# Exploring a minibinder for a bacterial anti-sigma factor

The starting design is a helical minibinder of 65 residues that lies against a bacterial anti-sigma regulatory factor, a Ser/Thr protein kinase, chiefly by way of its third helix. All structures here are computed, so every effect on binding is a prediction rather than a measurement.

Target sequence: MIRPAGDGAEYVVTCMAELPGLVAFVQRSCASVGASEETTSDVRLATEEVFTNILQHGYTEQTGPVTVQIEATPMQITVILTDDAPVFDPSDVDAPDLASDGEHRALGGLGWHLVHRVMDQVTHERGAQNGNVFTLVKRLSAGPPGSGDR

Starting binder: RREEFYRALSPEEREEIDRLFRENPREFLRDMVEVRLRKYRKYFPGFAGDRAVVFLEGVLWIAEQ

Backbone model:
Amino acid sequence: MIRPAGDGAEYVVTCMAELPGLVAFVQRSCASVGASEETTSDVRLATEEVFTNILQHGYTEQTGPVTVQIEATPMQITVILTDDAPVFDPSDVDAPDLASDGEHRALGGLGWHLVHRVMDQVTHERGAQNGNVFTLVKRLSAGPPGSGDR
Amino acid sequence: RREEFYRALSPEEREEIDRLFRENPREFLRDMVEVRLRKYRKYFPGFAGDRAVVFLEGVLWIAEQ
């Protein structure tokens, strides 16, 4: 009988310079349950997008603690990002002014929409005292649907 | 071609690129951006991905200098 890893793992990141370490943490967690390279890249991308949005739109100095918890099983991967930043609406970040007359461009403006396209569930909640809680869920299927069968 | 994407960025966007390269290895940023470009083009063909594409192409322009 193979015992699963413990309850989950967590990693704290505070700034963009720590992004490579966060990415390695995500990759290790996905590898531990045999996630495909496509699934791993989806989870990695979604985690990166949410983290950078927290730094850019949550924390006013673009630096602050973000706790990333990953629960990986052969059935699914859940990533929870928790911060201490002022609450923000992620849909406001991802809905840039697309009018052609605007001189302003939203930095990273389509990231939240991309997160929703690559993950199976995406939620955002206000934290108990302050801060944001993002939950990202990716289901692990037995390979791509329909591959090799038909 | 890629240079034109970089030139279309605002001064604030170009400073953000400079900050990214100060804080991260060049090879990591290239890998990160290439993954992002593939996913954006796959899921947001056409207009919806153009704004993110412009920024990401700007990062690649600098990575190649």

Along that helix, the binder's Phe28 meets a nonpolar target patch, while Arg36, Lys39 and Lys42 pair with acidic side chains. The binder's Tyr40, Tyr43 and Phe44 gather around target Leu114. Each trial mutates the baseline, meaning the best binder so far, and is compared with it.

## Trial 1: Arg36→His

Binder Arg36 lies against target Leu45 and forms salt bridges with Glu48 and Glu49. Can a shorter, mostly neutral histidine stand in?

Prediction: The mutation is predicted to be tolerated, with no gain, so the baseline stays. His36 touches all three residues and hydrogen-bonds to both glutamates, which may compensate for the salt bridges.

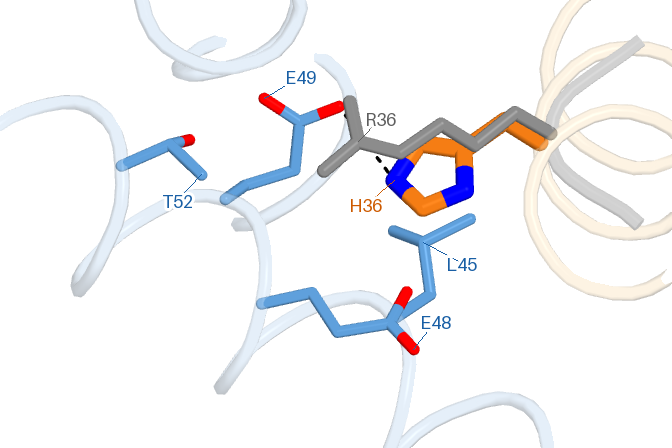
Arg36→His, with the old side chain gray, the new one orange, and target Leu45, Glu48, Glu49 and Thr52 blue. Dashes in these pictures mark polar contacts in a single prediction; the text follows the consensus of the predictions, so the two can differ.

## Trial 2: Tyr43→Leu

Late in the third helix, Tyr43 rests on target Leu114, Arg117 and Val118. Will leucine serve in place of the ring?

Prediction: Predicted affinity is far lower, and the model finds no reliable placement for the binder. Leucine probably lacks the reach and flat face that tyrosine offers this surface.

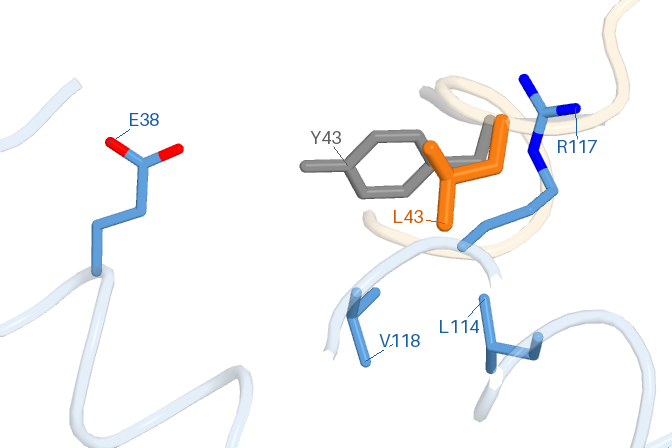
Tyr43→Leu beside target Leu114, Arg117 and Val118.

## Trial 3: Arg51→His

Arg51, in the binder's fourth helix, leans on Leu98 in a target loop. What happens with histidine here?

Prediction: The calculation disfavors it and leaves the binding arrangement uncertain. Arginine's long, flexible stem may fit against the leucine better than a compact ring does.

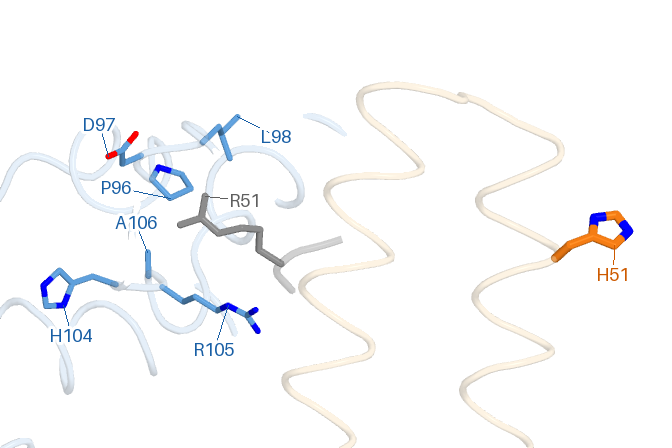
Arg51→His overlaid on the earlier pose, near target Asp97, Leu98 and His104.

## Trial 4: Ala48→Phe

Ala48, in a binder loop, only grazes target Leu110. Does a large aromatic group make a difference?

Prediction: Predicted affinity is about the same, and alanine stays. Phe48 reaches target His113, but this contact at the edge of the interface brings no evident benefit.

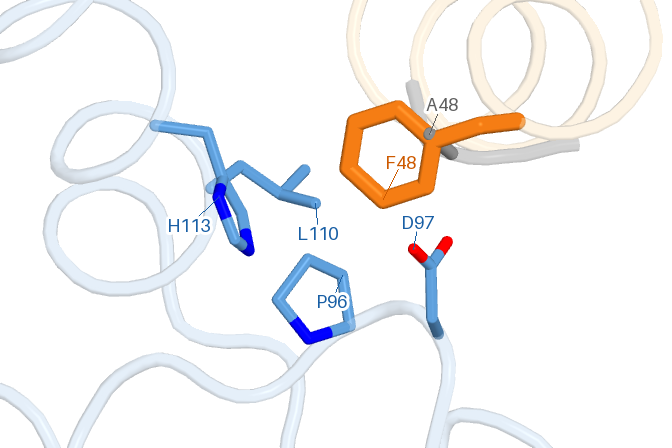
Ala48→Phe with target Pro96, Asp97, Leu110 and His113.

## Trial 5: Phe28→Glu

Phe28, early in the third helix, nestles against target Leu19, Pro20 and Val23. How does glutamate fare there?

Prediction: The variant is much less likely to bind, by the model, and has no dependable bound structure. A likely reason is that a charged group must shed water to sit on this nonpolar patch and gains little in return.

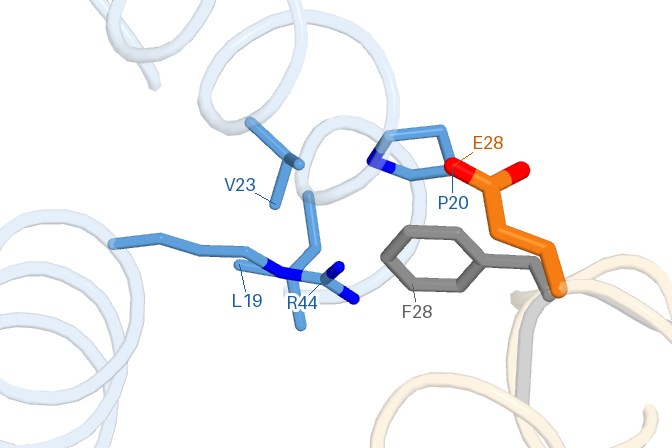
Phe28→Glu overlaid on the earlier pose, by target Leu19, Pro20, Val23 and Arg44.

## Trial 6: Phe44→Tyr and Arg51→Leu

Phe44, just past the third helix, contacts target His113, Leu114 and Arg117, while binder Arg51 meets target Leu98. What follows from adding a hydroxyl to one and making the other nonpolar?

Prediction: The pair is strongly disfavored by the calculation, and no convincing complex emerges. The hydroxyl may crowd its site, or leucine may be too short, but the two effects cannot be separated.

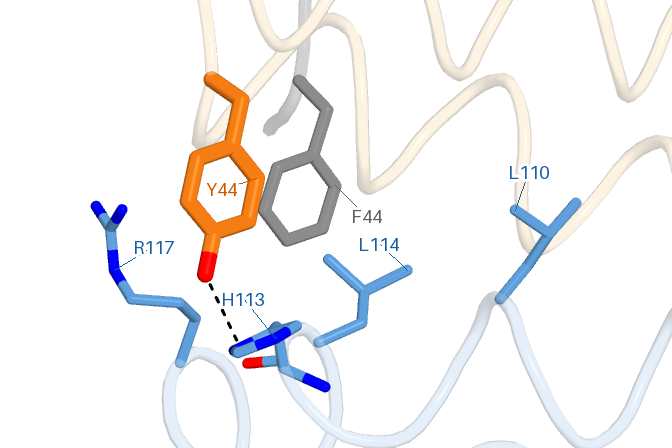
Phe44→Tyr among target Leu110, His113, Leu114 and Arg117.

## Trial 7: Lys39→Ser

From the third helix, Lys39 forms salt bridges with target Glu38 and Asp42, hydrogen-bonds to Ser41, and touches Leu45 and Leu114. Is a small polar residue enough?

Prediction: Serine is predicted to be severely damaging, with the binder's position unresolved. Lysine offers a charged tip to the acids and a hydrocarbon stem to the leucines, and serine presumably replaces neither.

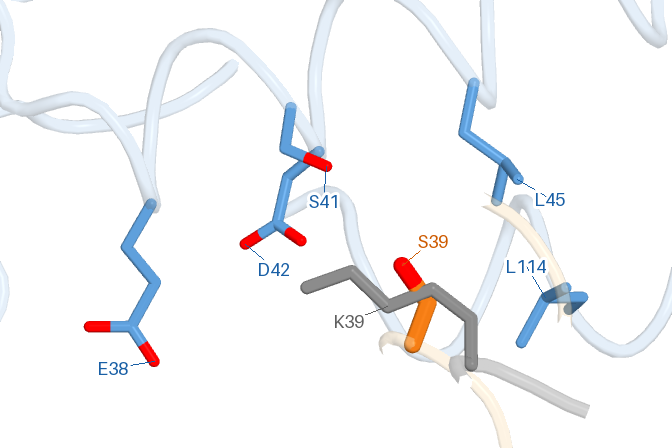
Lys39→Ser with target Glu38, Ser41, Asp42, Leu45 and Leu114.

## Trial 8: Phe44→Glu

The ring of binder Phe44 sits against target His113, Leu114 and Arg117. With that arginine nearby, does an acid suit the position?

Prediction: Predicted affinity falls sharply, and the model cannot seat the binder with confidence. Any charge attraction seems a poor exchange for the ring's fit.

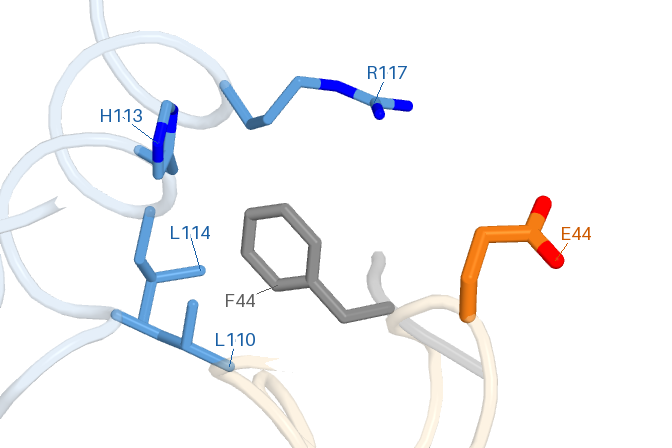
Phe44→Glu overlaid on the earlier pose, near target His113, Leu114 and Arg117.

## Trial 9: Glu13→Trp and Phe44→Glu

Glu13, in the second helix, touches target Leu107. What if it becomes tryptophan while glutamate again replaces the Phe44 ring beside target Leu114?

Prediction: By the model, this variant is far less likely to bind, and its placement is unclear. Phe44→Glu alone has a similarly large effect, so all we learn of Trp13 is that it offers no rescue.

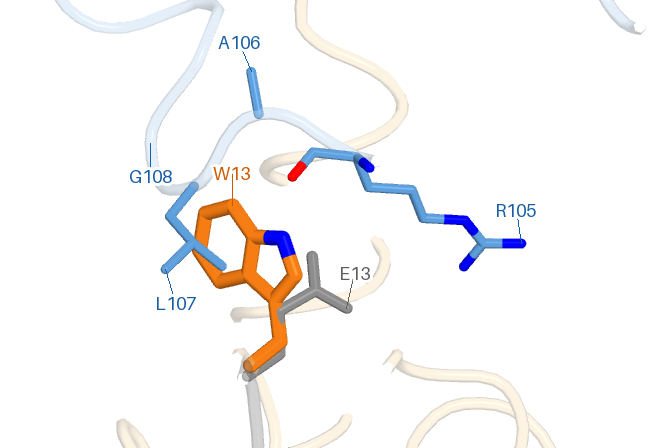
Glu13→Trp overlaid on the earlier pose, beside target Arg105, Ala106, Leu107 and Gly108.

## Trial 10: Ala48→Val

The binder's loop residue Ala48 just brushes target Leu110. Would a modest, branched enlargement matter?

Prediction: Valine is predicted to be tolerated but no better, and is not kept. It makes no lasting target contact, which suggests this position contributes little.

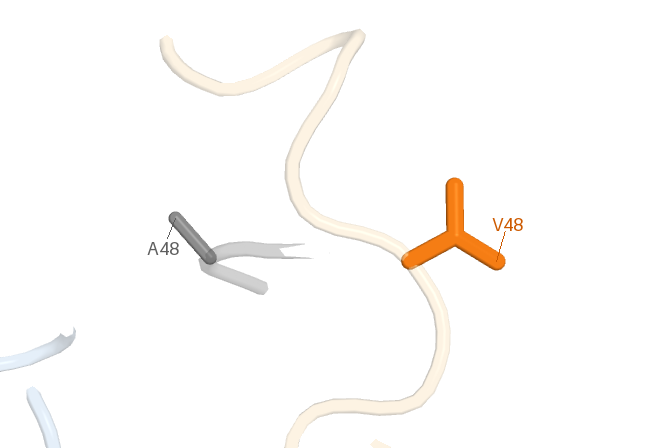
Ala48→Val, with no target residue close enough to draw.

## Trial 11: Glu16→Leu

Glu16, on the second helix, makes only glancing contact with target Gln56 and Leu107. How does a nonpolar replacement do?

Prediction: It is disfavored by the calculation, which yields no trustworthy bound arrangement. Such faint starting contacts do not explain the loss.

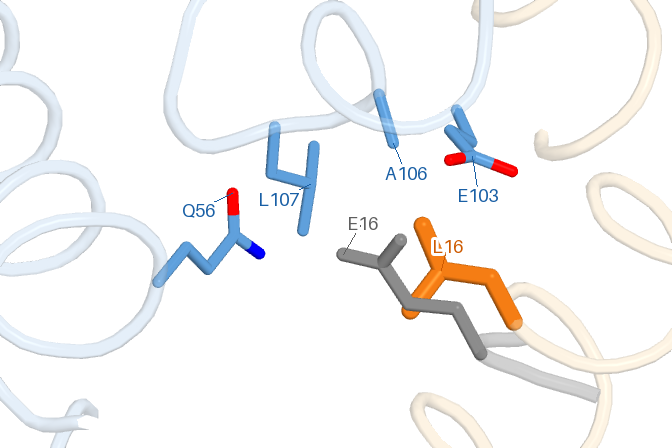
Glu16→Leu near target Gln56, Glu103, Ala106 and Leu107.

## Trial 12: Phe44→Trp

Binder Phe44 presents a single ring to target His113, Leu114 and Arg117. What does a double ring do?

Prediction: Predicted affinity is lower, though the drop is smaller than with glutamate. The complex is too uncertain to assign contacts, but the site appears to select for size and shape as well as aromatic character.

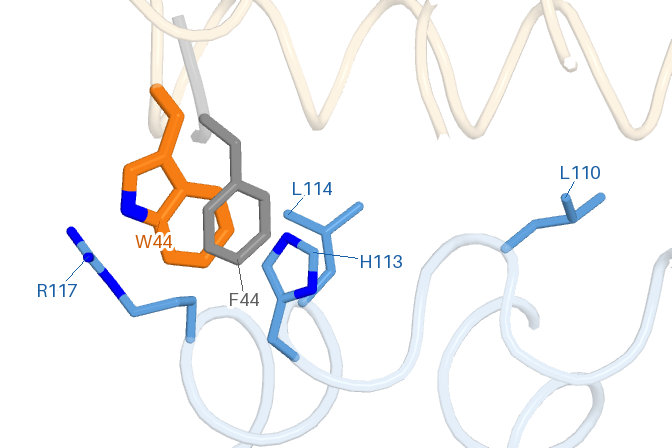
Phe44→Trp with target Leu110, His113, Leu114 and Arg117.

## Trial 13: Ala8→Gln

Ala8, in the first helix, has no persistent contact with the target. Does a longer polar side chain change anything?

Prediction: The calculation is essentially indifferent, and the baseline stands. Gln8 also stays off the target. Elsewhere, binder Arg51 picks up target His104, to no apparent advantage.

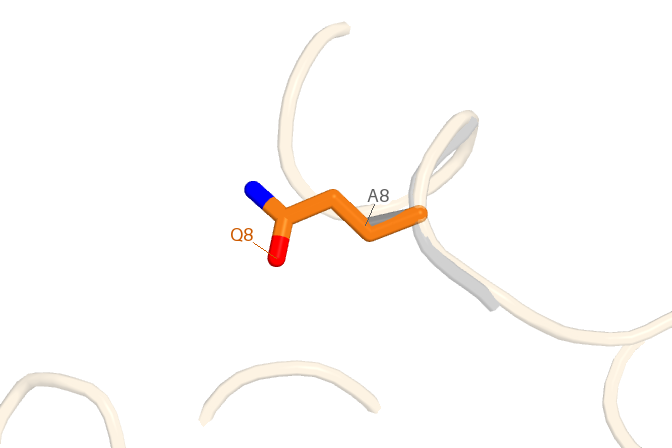
Ala8→Gln, with no target residue within drawing range.

## Trial 14: Asp31→Gln

Asp31, on the third helix, forms a salt bridge with target Arg44. Can a neutral amide take its place?

Prediction: The mutation is predicted to be damaging. Gln31 has no regular target partner, and other contacts shift: binder Leu29 and Val35 gain target Leu107 and Leu45, while Glu23 loses target Ala17 and Lys39 loses target Leu114. The missing charge pair may be only part of the cause.

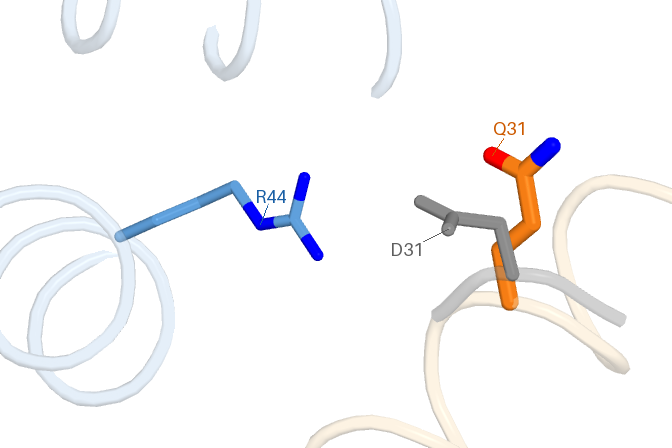
Asp31→Gln opposite target Arg44.

## Trial 15: Lys39→Arg

Binder Lys39 links target Glu38 and Asp42 while touching Ser41, Leu45 and Leu114. Is arginine, with the same charge, interchangeable?

Prediction: This variant is less likely to bind, by the model. Arg39 keeps most contacts and adds target Val118, but the salt bridge to Glu38 gives way to a hydrogen bond with that residue's backbone. Lysine's compact tip seems better placed to engage both acids.

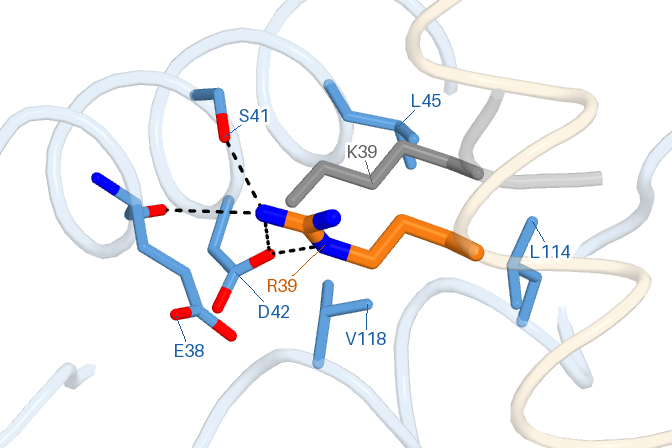
Lys39→Arg among target Glu38, Ser41, Asp42 and Val118.

## Trial 16: Val35→Ile

Val35 sits midway along the third helix without consistently touching the target. What does one more carbon do?

Prediction: Isoleucine is favored by the calculation and enters the baseline. Ile35 reaches target Ser41, Arg44 and Leu45, probably filling a gap, and binder Lys39 settles against target Asp42 and Val118. Binder Glu23 leaves target Ala17, and Asp31 loses its salt bridge to target Arg44, so that bridge appears dispensable here.

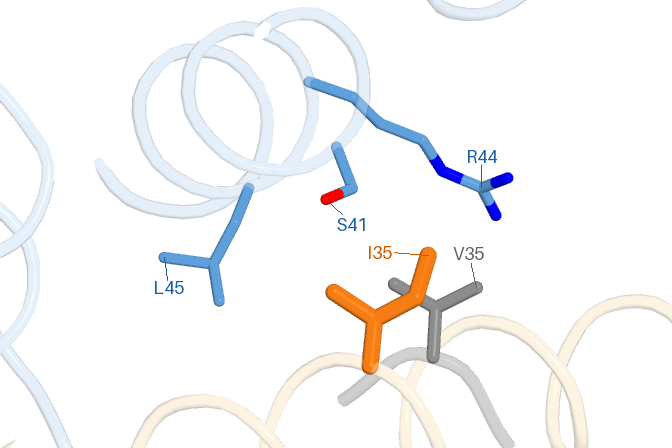
Val35→Ile beside target Ser41, Arg44 and Leu45.

## Trial 17: Ala8→Ser and Asp50→His

In the Ile35 baseline, neither Ala8 in the first helix nor Asp50 in a loop maintains a target contact. What comes of changing both?

Prediction: Predicted affinity is higher, and both mutations are carried forward. Ser8 remains clear of the target, and His50 skims target Leu98. Binder Tyr40 gains a hydrogen bond to the backbone of target Leu110, while Lys39 fits less closely against target Asp42. The new bond may help, but neither mutation can be credited alone.

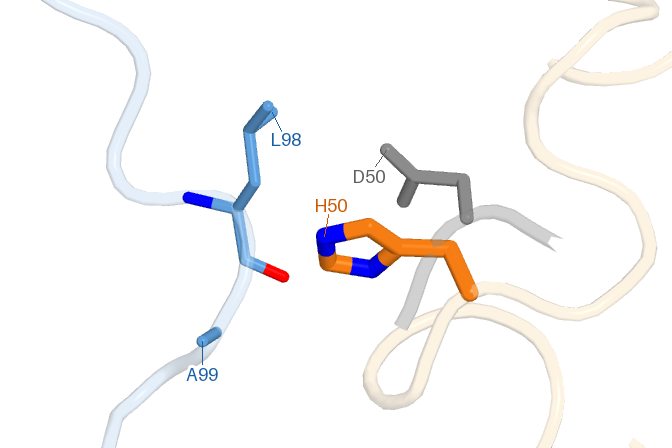
Asp50→His near target Leu98 and Ala99.

## Trial 18: Tyr43→Trp

Binder Tyr43 now lies on target Arg117 and Val118, with a backbone hydrogen bond to that arginine. How does a larger ring fare?

Prediction: Tryptophan is predicted to be highly damaging. The binder shifts, and Trp43 holds no stable contact. Binder Ile35, Arg36 and Arg38 lose contacts with target Ser41, Leu45 and Glu37, respectively. Together with the leucine result, this suggests a site closely matched to tyrosine's shape.

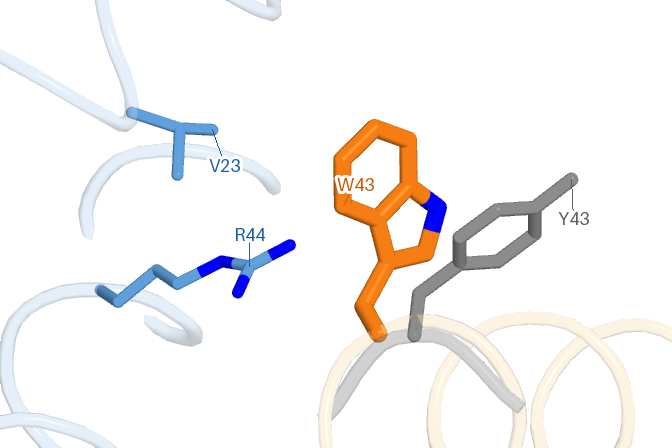
Tyr43→Trp, with the old binder overlaid on the new pose and target Val23 and Arg44 drawn.

## Trial 19: Asn24→Leu

Asn24, in the loop before the third helix, lightly touches target Leu107. What if a similarly sized nonpolar residue replaces it?

Prediction: Leucine is predicted to be advantageous and joins the baseline. Leu24 meets target Met16 and Pro20, and binder Pro25 also reaches that proline, although Tyr43 loses target Val118. The leucine probably extends the nonpolar contact around binder Phe28.

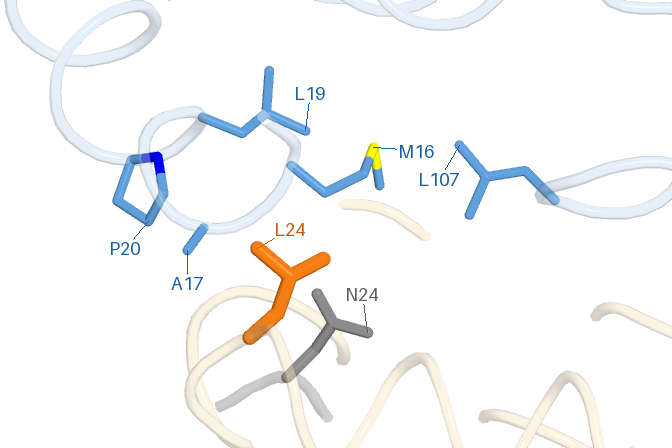
Asn24→Leu with target Met16, Ala17, Leu19, Pro20 and Leu107.

## The final design

The best design combines Ala8→Ser, Asn24→Leu, Val35→Ile and Asp50→His. Its predicted affinity is far higher than the starting design's, and its interface is modeled with confidence.

Final binder: RREEFYRSLSPEEREEIDRLFRELPREFLRDMVEIRLRKYRKYFPGFAGHRAVVFLEGVLWIAEQ

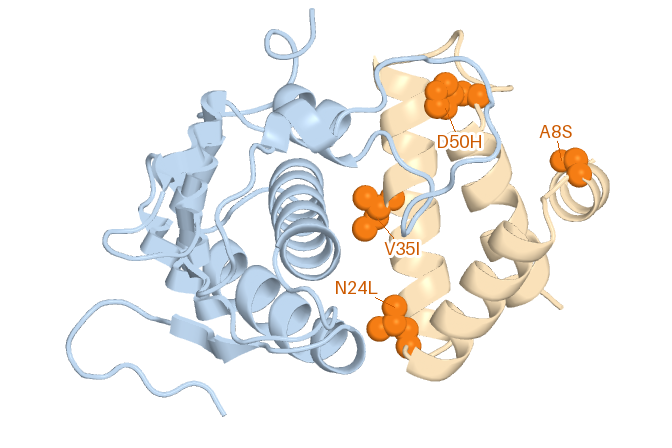
The whole final complex, with the target pale blue, the binder pale orange, and side chains that differ from the start as orange spheres.

## What this target wants from a binder

The predictions favor a helix that matches three neighboring target surfaces. On the nonpolar patch of target Met16, Leu19, Pro20 and Val23, they favor hydrophobic cover from binder Phe28 and Leu24, and strongly disfavor an acid at position 28.

Along the acidic target helix from Glu38 to Glu49, they favor long, positive side chains: binder Arg36, Lys39 and Lys42. Position 39 prefers lysine to both serine and arginine, whereas position 36 tolerates a hydrogen-bonding histidine. Beside them, isoleucine at 35 supplies reach that valine lacks.

Around target Leu110, His113, Leu114 and Arg117, they favor the rings of binder Tyr40, Tyr43 and Phe44. Fit appears to matter more than bulk, since the model disfavors tryptophan at 43 or 44, leucine at 43 and glutamate at 44.

At the binder's margins, the predictions favor Ser8 and His50 as a pair and offer no reward for enlarging Ala48. They also favor retaining Glu16, Asp31 and Arg51 over the replacements tried, so a residue with few contacts is not necessarily free to change.